# Reading an antibody interface with a CopG family regulator

A methionine opens the target chain and lies right in the binding site, offering an antibody both a flexible nonpolar side chain and polar backbone groups. It belongs to a CopG family transcriptional regulator from Rhizobium, and the rest of the site is mostly helical.

Target sequence: MLQSLISLDDREINLVTDAVQHWCSENKLDIDSVEGRRAITIAVDLVQTNTAPEQLLAELSQQMNQR

The binder is an antibody Fv with a heavy chain (HC) and a light chain (LC).

Starting design: VH: QVQLVQSGAEVKKPGSSVKVSCKASGGTFSNPIIHWVRQAPGQGLEWMGGIFPRLGVADYNQRFKGRVTITADESTSTAYMELSSLRSEDTAVYYCARHDLDSENNGTFAYWGQGTLVTVSS VL: DIVMTQTPLSLSVTPGQPASISCRSSQSPKNPGFSKFFHWYLQKPGQSPQLLIYFISNRFSGVPDRFSGSGSGTDFTLKISRVEAEDVGVYYCMQPSELPTTFGQGTKLEIK

Predicted structure:
């Protein structure tokens, strides 16, 4: 988890943080939950594969709904 | 300049728990990570775990097998390390260390607290 | 876990003479994007550790230019071109490339 974060730059960290906080708020989940940790992992992967910032929350939501 | 100030020395009995605090002051950093490293008397440095406070994401050295809990309060710029089920082998100086994710030296322990001696005696 | 092995474990140096400390990792990082994540720390007597060299060869702010780092793969070296009395302490290498983050055993530098 922390390993993935230290590889991101400041802009990427802010994108991940904002998307995960927003998604967890919409779903009424704590970030430190199992779902919150999975959301962080997915958001990091999306940012590292160059998902456009404006699409990040939608892509995160879509992948979180997949099992 | 970032300064890390830790809570004072503690003497504990085996089987109890200890919670050490690490308060950051000075400097302007948007994305800090706080690490915990311990050093037994006459020994080297051992990483215990770390936390990214903005997301509450923590990782731990598996050697401690759930005995360590690292938390943070972003509003007070304070991180905490709790070690449970203390043994005499846990006698050590416990350090917090900090770096920002948005700096050129990302992934390093650029700033260290003064250390907190925890003595576990039967 | 990646094991970091330092040699020598103890070093006694006459002031003004060079010193060299080696560190070997038991393996390269699985993720090659972390190949440069190798750092050196100094712990002076009675003090907390302090960062000396980051990403193999970069001197941290305030570190004198007599300190230099080099290496690649699994083999890394810290050099001090002319040892001074203030350089005494224990030197640690560190890899944060794979969890758990691990340190070398330390190399104690003393003045003759």
């Amino acid at each position: 988890m922390l390993q993935s974060l230290i590889s991101l730059d400041d802009r990427e960290i802010n994108l991940v943080t904002d998307a995960v906080q927003h998604w967890c708020s919409e779903n009424k989940l704590d970030i430190d939950s199992v779902e919150g940790r999975r959301a962080i992992t997915i958001a990091v992967d999306l940012v590292q594969t160059n998902t456009a910032p404006e699409q990040l929350l939608a892509e995160l939501s879509q992948q979180m709904n997949q099992r | 300049q970032v300064q890390l100030v830790q809570s004072g020395a503690e003497v504990k009995k085996p089987g109890s728990s200890v919670k050490v605090s690490c308060k950051a002051s000075g400097g302007t950093f948007s994305n800090p990570i706080i690490h915990w490293v311990r050093q037994a008397p006459g020994q080297g440095l051992e990483w215990m775990g770390g936390i990214f406070p903005r997301l509450g994401v923590a990782d731990y050295n598996q050697r401690f097998k759930g005995r360590v809990t690292i938390t943070a309060d972003e509003s007070t710029s304070t991180a905490y390390m709790e070690l449970s089920s203390l043994r005499s082998e846990d006698t050590a100086v416990y350090y917090c260390a900090r770096h920002d994710l948005d700096s050129e030296n990302n992934g390093t322990f650029a700033y260290w607290g003064q250390g907190t001696l925890v003595t576990v005696s039967s | 876990d990646i094991v970091m092995t330092q040699t020598p474990l103890s070093l006694s140096v006459t002031p003004g003479q060079p010193a060299s400390i080696s560190c070997r990792s038991s393996q390269s990082p699985k993720n090659p994007g972390f190949s440069k994540f190798f750092h050196w720390y100094l712990q002076k007597p009675g003090q907390s550790p302090q960062l000396l060299i980051y990403f193999i060869s970069n001197r941290f702010s305030g570190v004198p230019d007599r300190f230099s780092g080099s290496g690649s793969g699994t083999d890394f070296t810290l050099k001090i071109s002319r040892v001074e009395a203030e350089d005494v302490g224990v030197y640690y290498c560190m890899q944060p490339s794979e969890l758990p983050t691990t340190f070398g055993q330390g190399t104690k530098l003393e003045i003759k």

Every structure and binding effect described here comes from computation, not measurement. Numbering runs sequentially along each chain shown, without an antibody numbering scheme. Binder residues carry HC or LC, and other numbered residues are the target's. Each mutation is made in, and compared with, the working design, meaning the best so far.

## HC p.Ser30His

HC Ser30, in CDR-H1, hydrogen-bonds to target Asp10. What happens when histidine takes its place?

Prediction: Little change is expected. Histidine makes no lasting target contact, and HC Leu101 loses its contact with Leu5. The serine's hydrogen bond appears dispensable.

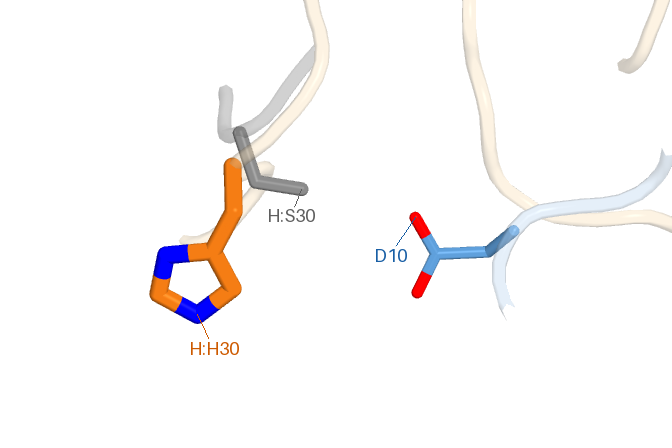
HC p.Ser30His beside target Asp10, with the old side chain gray, the new one orange and target residues blue. Here and below, any dashes link polar atoms that lie close in one sampled model; only those that persist from model to model count as bonds in the text.

## HC p.Asn106Arg

In CDR-H3, HC Asn106 hydrogen-bonds to the backbone of target Ile6. How does a long, positively charged arginine compare?

Prediction: Binding is expected to stay about level. Arginine gives up the bond and rests against Leu8 and Asp9. HC Leu101 loses packing while HC Leu55 and HC Val57 gain some, so the changes may cancel.

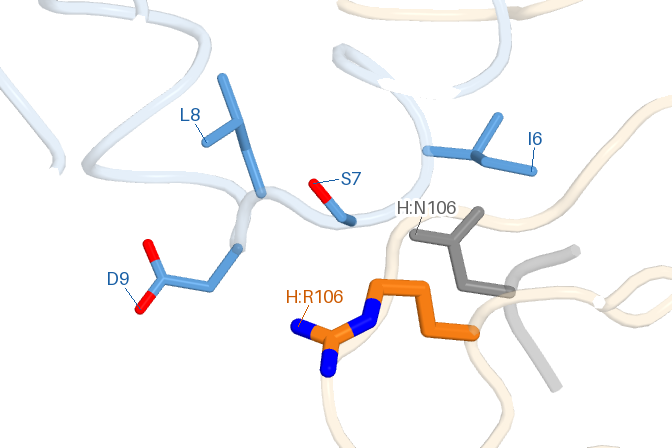
HC p.Asn106Arg with target Ile6, Ser7, Leu8 and Asp9.

## HC p.Leu55Val

HC Leu55, in CDR-H2, nestles among target Thr17, Val20, Ile31 and Ile40. What follows from shortening it to valine?

Prediction: This mutation is expected to hurt. Valine touches Thr17, Gln21 and Ile31 but misses Val20 and Ile40, and HC Arg54 loses its backbone hydrogen bond to Gln21. New polar contacts form with Arg37, but apparently cannot make up for the shorter reach into this largely nonpolar patch.

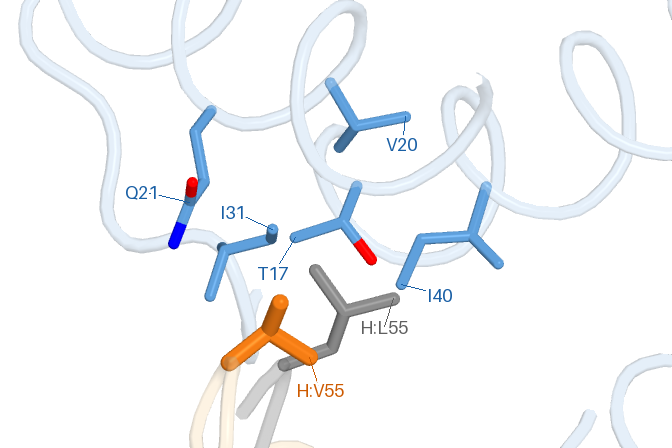
HC p.Leu55Val among target Thr17, Val20, Gln21, Ile31 and Ile40.

## HC p.Ile34Leu

HC Ile34, in CDR-H1, has no consistent contact with the target. Does its isomer leucine behave differently?

Prediction: The swap is expected to be neutral. Leucine also stays clear of the target, and although HC Leu101 loses contact with Leu5, the similar size and chemistry probably leave the loop much as it was.

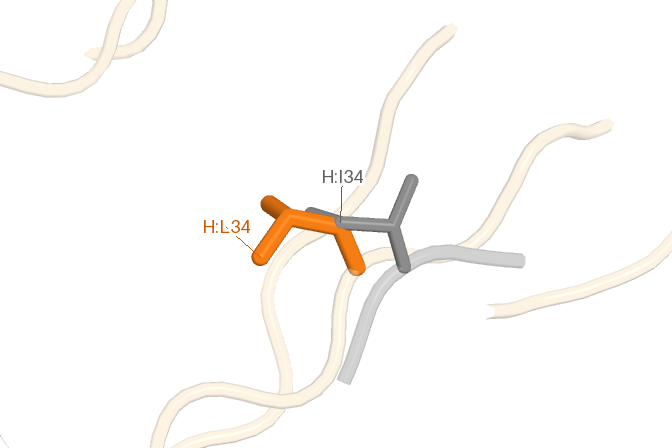
HC p.Ile34Leu, with no target residue close enough to draw.

## HC p.Leu55Tyr

Tyrosine brings a ring and a hydroxyl to where HC Leu55 meets target Thr17, Val20, Ile31 and Ile40. How does the design respond?

Prediction: Tyrosine is expected to hurt. It contacts Leu5, Ile31 and Ile40 and hydrogen-bonds to Thr17. However, HC Arg54 loses its backbone bond to Gln21, and HC Leu101 lets go of Leu5 and Ile6. Accommodating the ring seems to cost contacts elsewhere.

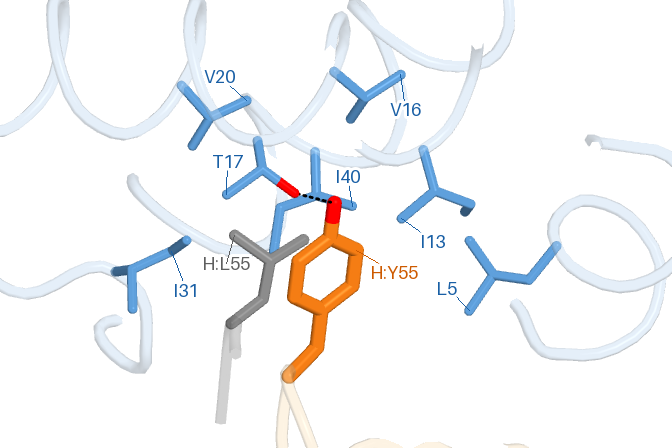
HC p.Leu55Tyr with target residues including Leu5, Thr17, Val20, Ile31 and Ile40.

## HC p.Asp59Val

HC Asp59, in CDR-H2, lies against target Met1 and Leu2 and hydrogen-bonds to their backbone. What does nonpolar valine do here?

Prediction: The replacement is expected to hurt. Valine retains only the packing against Leu2, though HC Leu55 gains contact with Leu5. A carboxylate can accept hydrogen bonds from exposed backbone NH groups at the start of a helix, and the site probably misses that polar partner.

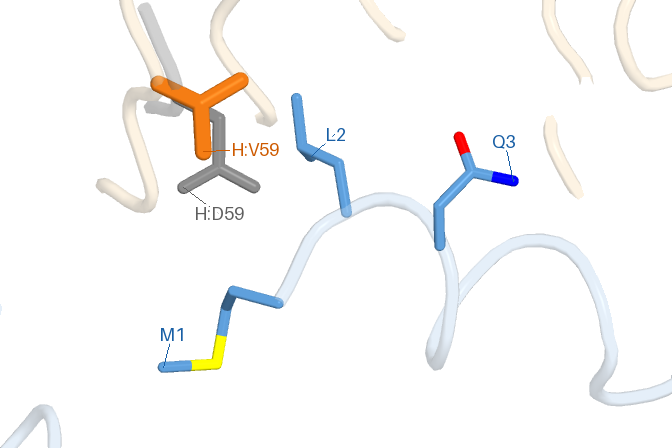
HC p.Asp59Val beside target Met1, Leu2 and Gln3.

## HC p.Ser30Thr

HC Ser30 hydrogen-bonds to target Asp10. What is the effect of threonine, which keeps the hydroxyl and adds a methyl group?

Prediction: No appreciable effect is expected. Threonine forms no stable target contact despite its hydroxyl. As with histidine, losing this bond seems to cost little.

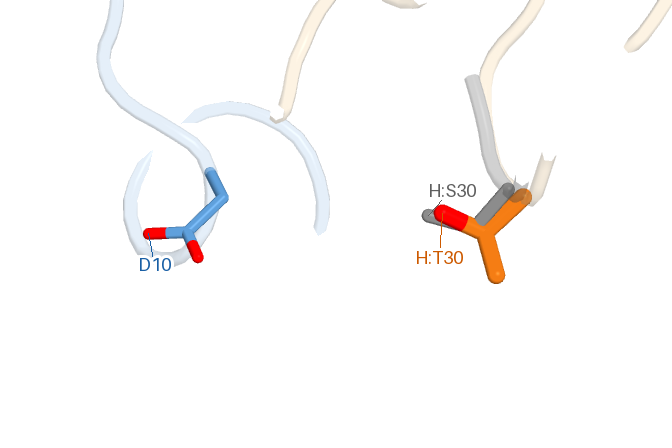
HC p.Ser30Thr near target Asp10.

## LC p.Phe34Trp

LC Phe34, in CDR-L1, leans on target Gln3 and Ser7. How does a larger aromatic side chain fare?

Prediction: Tryptophan is expected neither to help nor to hurt. It keeps Gln3 and exchanges Ser7 for Ile6, apparently an even trade.

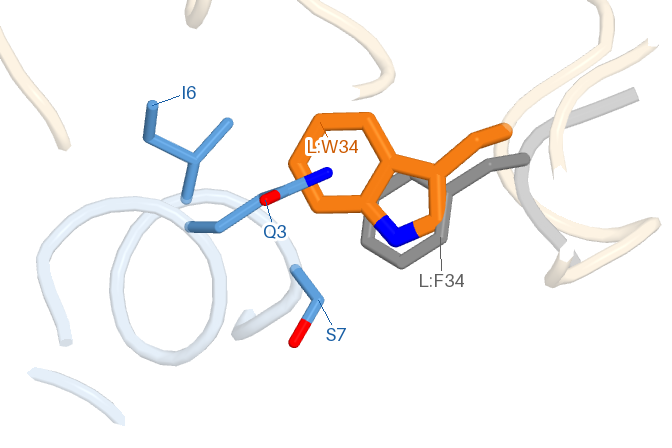
LC p.Phe34Trp with target Gln3, Ile6 and Ser7.

## HC p.Leu55Ser

Target Thr17, Val20, Ile31 and Ile40 surround HC Leu55. What if it becomes a small, polar serine?

Prediction: Serine is expected to hurt badly. The modelled complex is too uncertain for its contacts to be read. A plausible cause is that serine offers too little nonpolar surface to cover this patch.

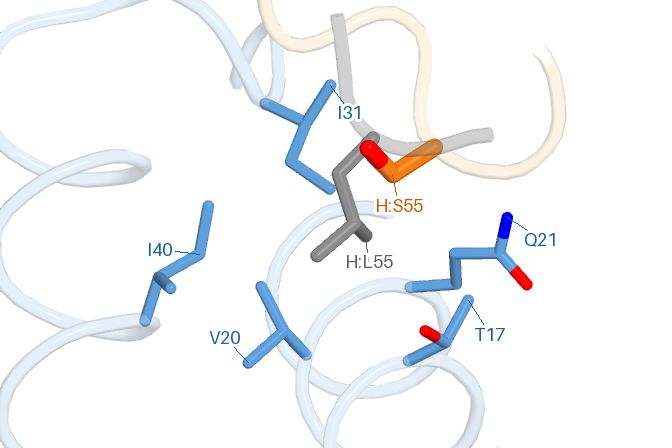
HC p.Leu55Ser with target Thr17, Val20, Gln21, Ile31 and Ile40.

## LC p.Phe38Arg

LC Phe38, in CDR-L1, makes no persistent target contact. Does replacing its ring with charged arginine matter?

Prediction: Expected binding hardly moves. Arginine does not engage the target either, which may explain why so large a chemical change is tolerated. The starting sequence remains the working design.

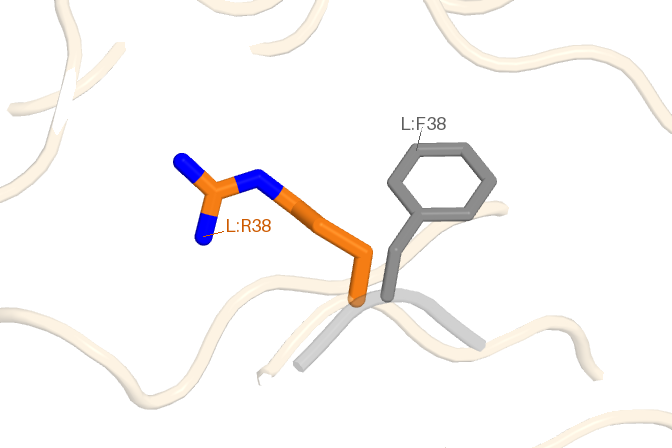
LC p.Phe38Arg, with no target residue near enough to show.

## LC p.Phe34Leu

The ring of LC Phe34 contacts target Gln3 and Ser7. What comes of using leucine, smaller but still nonpolar?

Prediction: Leucine is expected to help, and it enters the working design. It touches Ile6 as well as Gln3 and Ser7. Elsewhere, HC Leu55 reaches Gln21, and target Arg37 gains a backbone hydrogen bond with HC Ala58 and a salt bridge with HC Asp59. Hydrogen bonds from HC Asn31 to Asp10 and LC Ser97 to Gln3 disappear. Removing the ring may let the whole antibody settle differently.

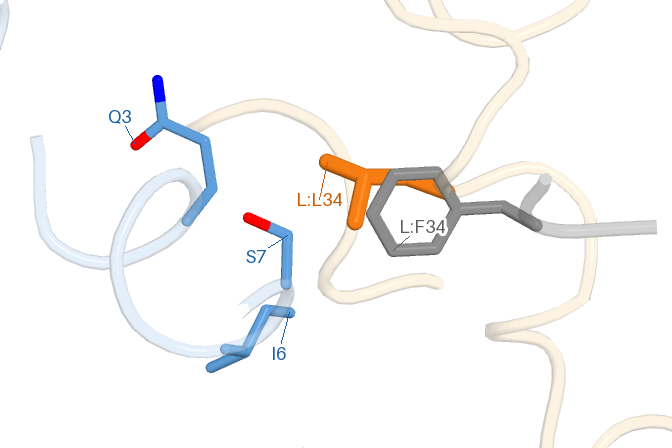
LC p.Phe34Leu beside target Gln3, Ile6 and Ser7.

## HC p.Ala58Trp

In the working design, HC Ala58 of CDR-H2 makes backbone hydrogen bonds with target Asp32 and Arg37. What does tryptophan's bulk change?

Prediction: The expected result is roughly a tie, so alanine stays. Tryptophan only grazes Leu2 and Arg37. HC Asp59 loses its bonds to the Met1 and Leu2 backbone, perhaps offset by a new backbone bond between HC Gly56 and Arg37 and by added packing nearby.

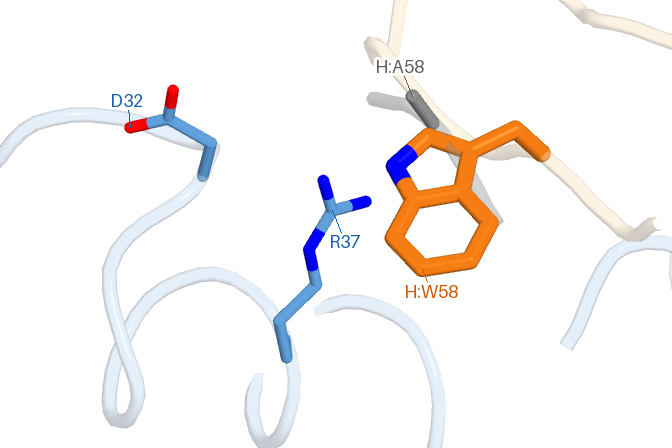
HC p.Ala58Trp with target Asp32 and Arg37.

## HC p.Asp59Met

HC Asp59 now forms a salt bridge with target Arg37, besides its packing and hydrogen bonds with Met1 and Leu2. How does flexible, uncharged methionine compare?

Prediction: It is expected to hurt severely. No reliable binding arrangement emerges. Like valine, methionine lacks the carboxylate, which suggests that nonpolar packing alone cannot serve this position.

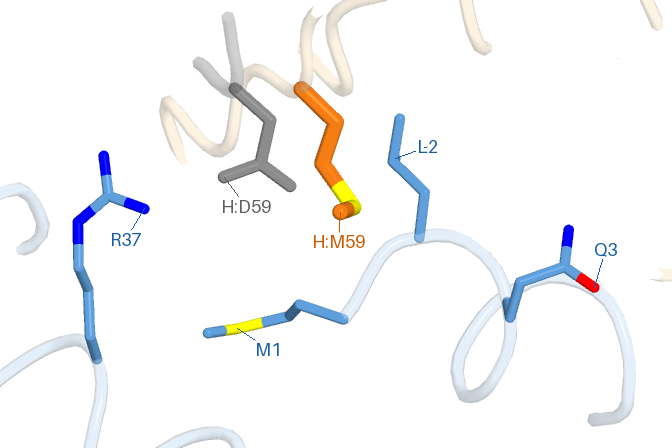
HC p.Asp59Met with target Met1, Leu2, Gln3 and Arg37.

## LC p.Leu34Thr

LC Leu34 sits against target Gln3, Ile6 and Ser7. What happens with the shorter, more polar threonine?

Prediction: Binding is expected to hold about steady, and leucine is retained. Threonine has no lasting target contact, while CDR-H2 gains packing against Leu2 and Leu5 and loses some hydrogen bonds. Leucine's advantage over phenylalanine may therefore owe more to shedding aromatic bulk than to its own contacts.

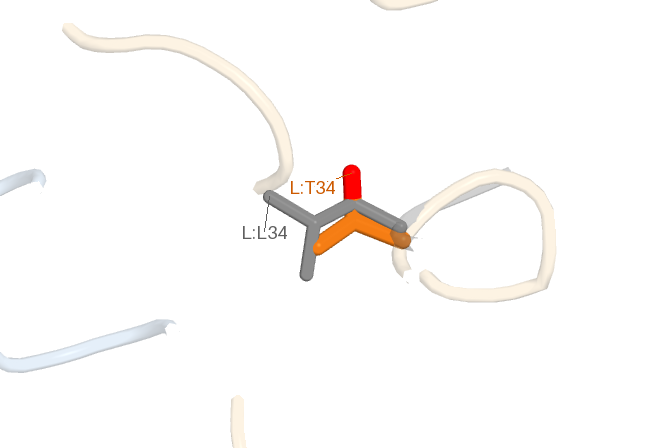
LC p.Leu34Thr, with the old binder laid onto the new pose and no target residue close enough to draw.

## HC p.Leu55Asn

HC Leu55 currently contacts target Thr17, Gln21, Ile31 and Ile40. Asparagine has a similar shape but ends in an amide, so what is its effect?

Prediction: Asparagine is expected to hurt greatly. The antibody cannot be placed on the target with confidence. Together with serine, this suggests that the patch needs nonpolar character as well as shape, since burying polar groups without partners is costly.

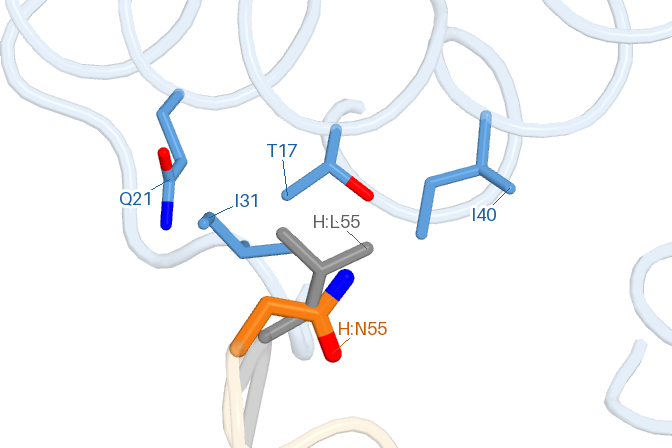
HC p.Leu55Asn laid onto the earlier design's pose, with target Thr17, Gln21, Ile31 and Ile40.

## HC p.Pro32Val

HC Pro32 has no regular target contact, though its CDR-H1 neighbours HC Asn31 and HC Ile33 do. What does valine do in its place?

Prediction: This mutation is expected to help, and it joins LC p.Phe34Leu in the working design. Valine also stays off the target. HC His99 gains packing against Ile6, HC Asn106 loses its bond to that residue's backbone, and HC Asp102 comes close to Asp10, as in the starting design. These contacts do not explain the gain, though releasing proline's backbone constraint might.

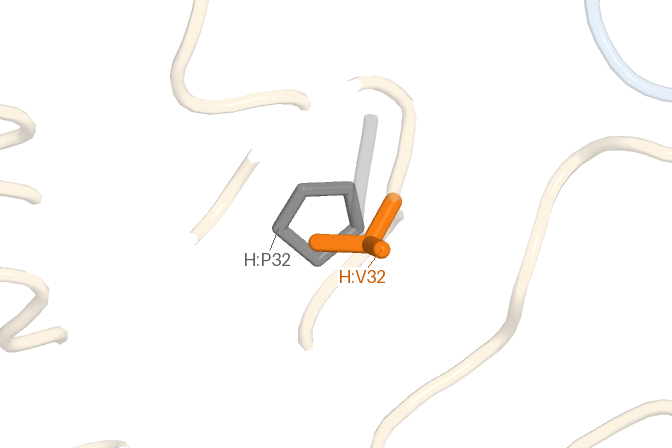
HC p.Pro32Val, with no target residue within drawing range.

## HC p.Asp102Gly

HC Asp102, in CDR-H3, lies near target Asp10. What follows when glycine removes its side chain?

Prediction: Glycine is expected to help and is carried forward. It only brushes Leu8, Asp9, Asp10 and Ile13, while hydrogen bonds return from HC Asn31 to Asp10 and from HC Asn106 to the Ile6 backbone. Relief of repulsion between negative charges is the likely reason, although extra room or flexibility could contribute.

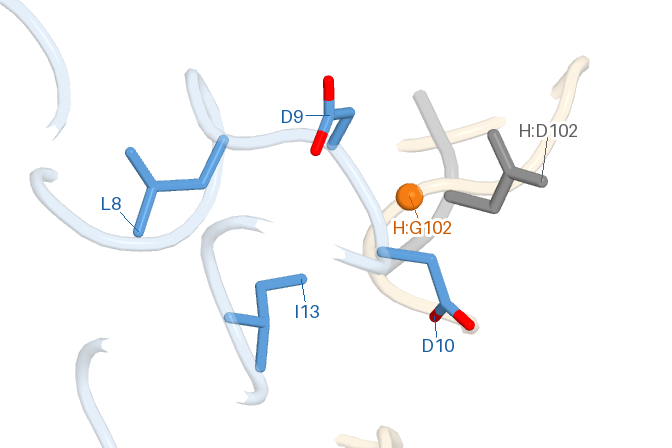
HC p.Asp102Gly beside target Leu8, Asp9, Asp10 and Ile13.

## LC p.Phe34Leu + HC p.Pro32Val + HC p.Asp102Gly

The best design overall combines these mutations. It is predicted to bind far better than the starting design, and its interface is modelled with confidence.

Final design: VH: QVQLVQSGAEVKKPGSSVKVSCKASGGTFSNVIIHWVRQAPGQGLEWMGGIFPRLGVADYNQRFKGRVTITADESTSTAYMELSSLRSEDTAVYYCARHDLGSENNGTFAYWGQGTLVTVSS VL: DIVMTQTPLSLSVTPGQPASISCRSSQSPKNPGLSKFFHWYLQKPGQSPQLLIYFISNRFSGVPDRFSGSGSGTDFTLKISRVEAEDVGVYYCMQPSELPTTFGQGTKLEIK

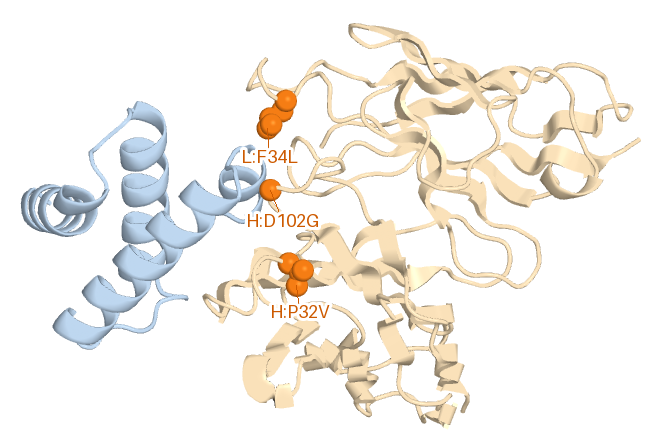
The whole final complex, with the target pale blue, the binder pale orange and side chains that differ from the start as orange spheres.

## What this target wants from a binder

The predictions favor two anchors in CDR-H2. At HC position 55 they prefer leucine, a medium-sized nonpolar side chain that reaches target Thr17, Ile31 and Ile40. At HC position 59 they prefer aspartate, whose carboxylate can engage both Arg37 and the backbone of Met1 and Leu2.

Around these anchors, HC Arg54 pairs with Asp18, HC Phe52 and HC Leu101 cover Leu5, and side chains from both antibody chains gather around Ile6. Most of these supporting positions are not varied here, so their preferences remain open.

The predictions also favor a nonaromatic residue such as leucine at LC position 34, valine over proline at HC position 32, and glycine at HC position 102. HC positions 30, 34, 58 and 106 and LC position 38 tolerate the mutations tried, without predicted gain. The choices to avoid, on this computed evidence, are an acid facing target Asp10, a nonpolar replacement for HC Asp59, and a shorter, bulkier or, above all, small polar replacement for HC Leu55.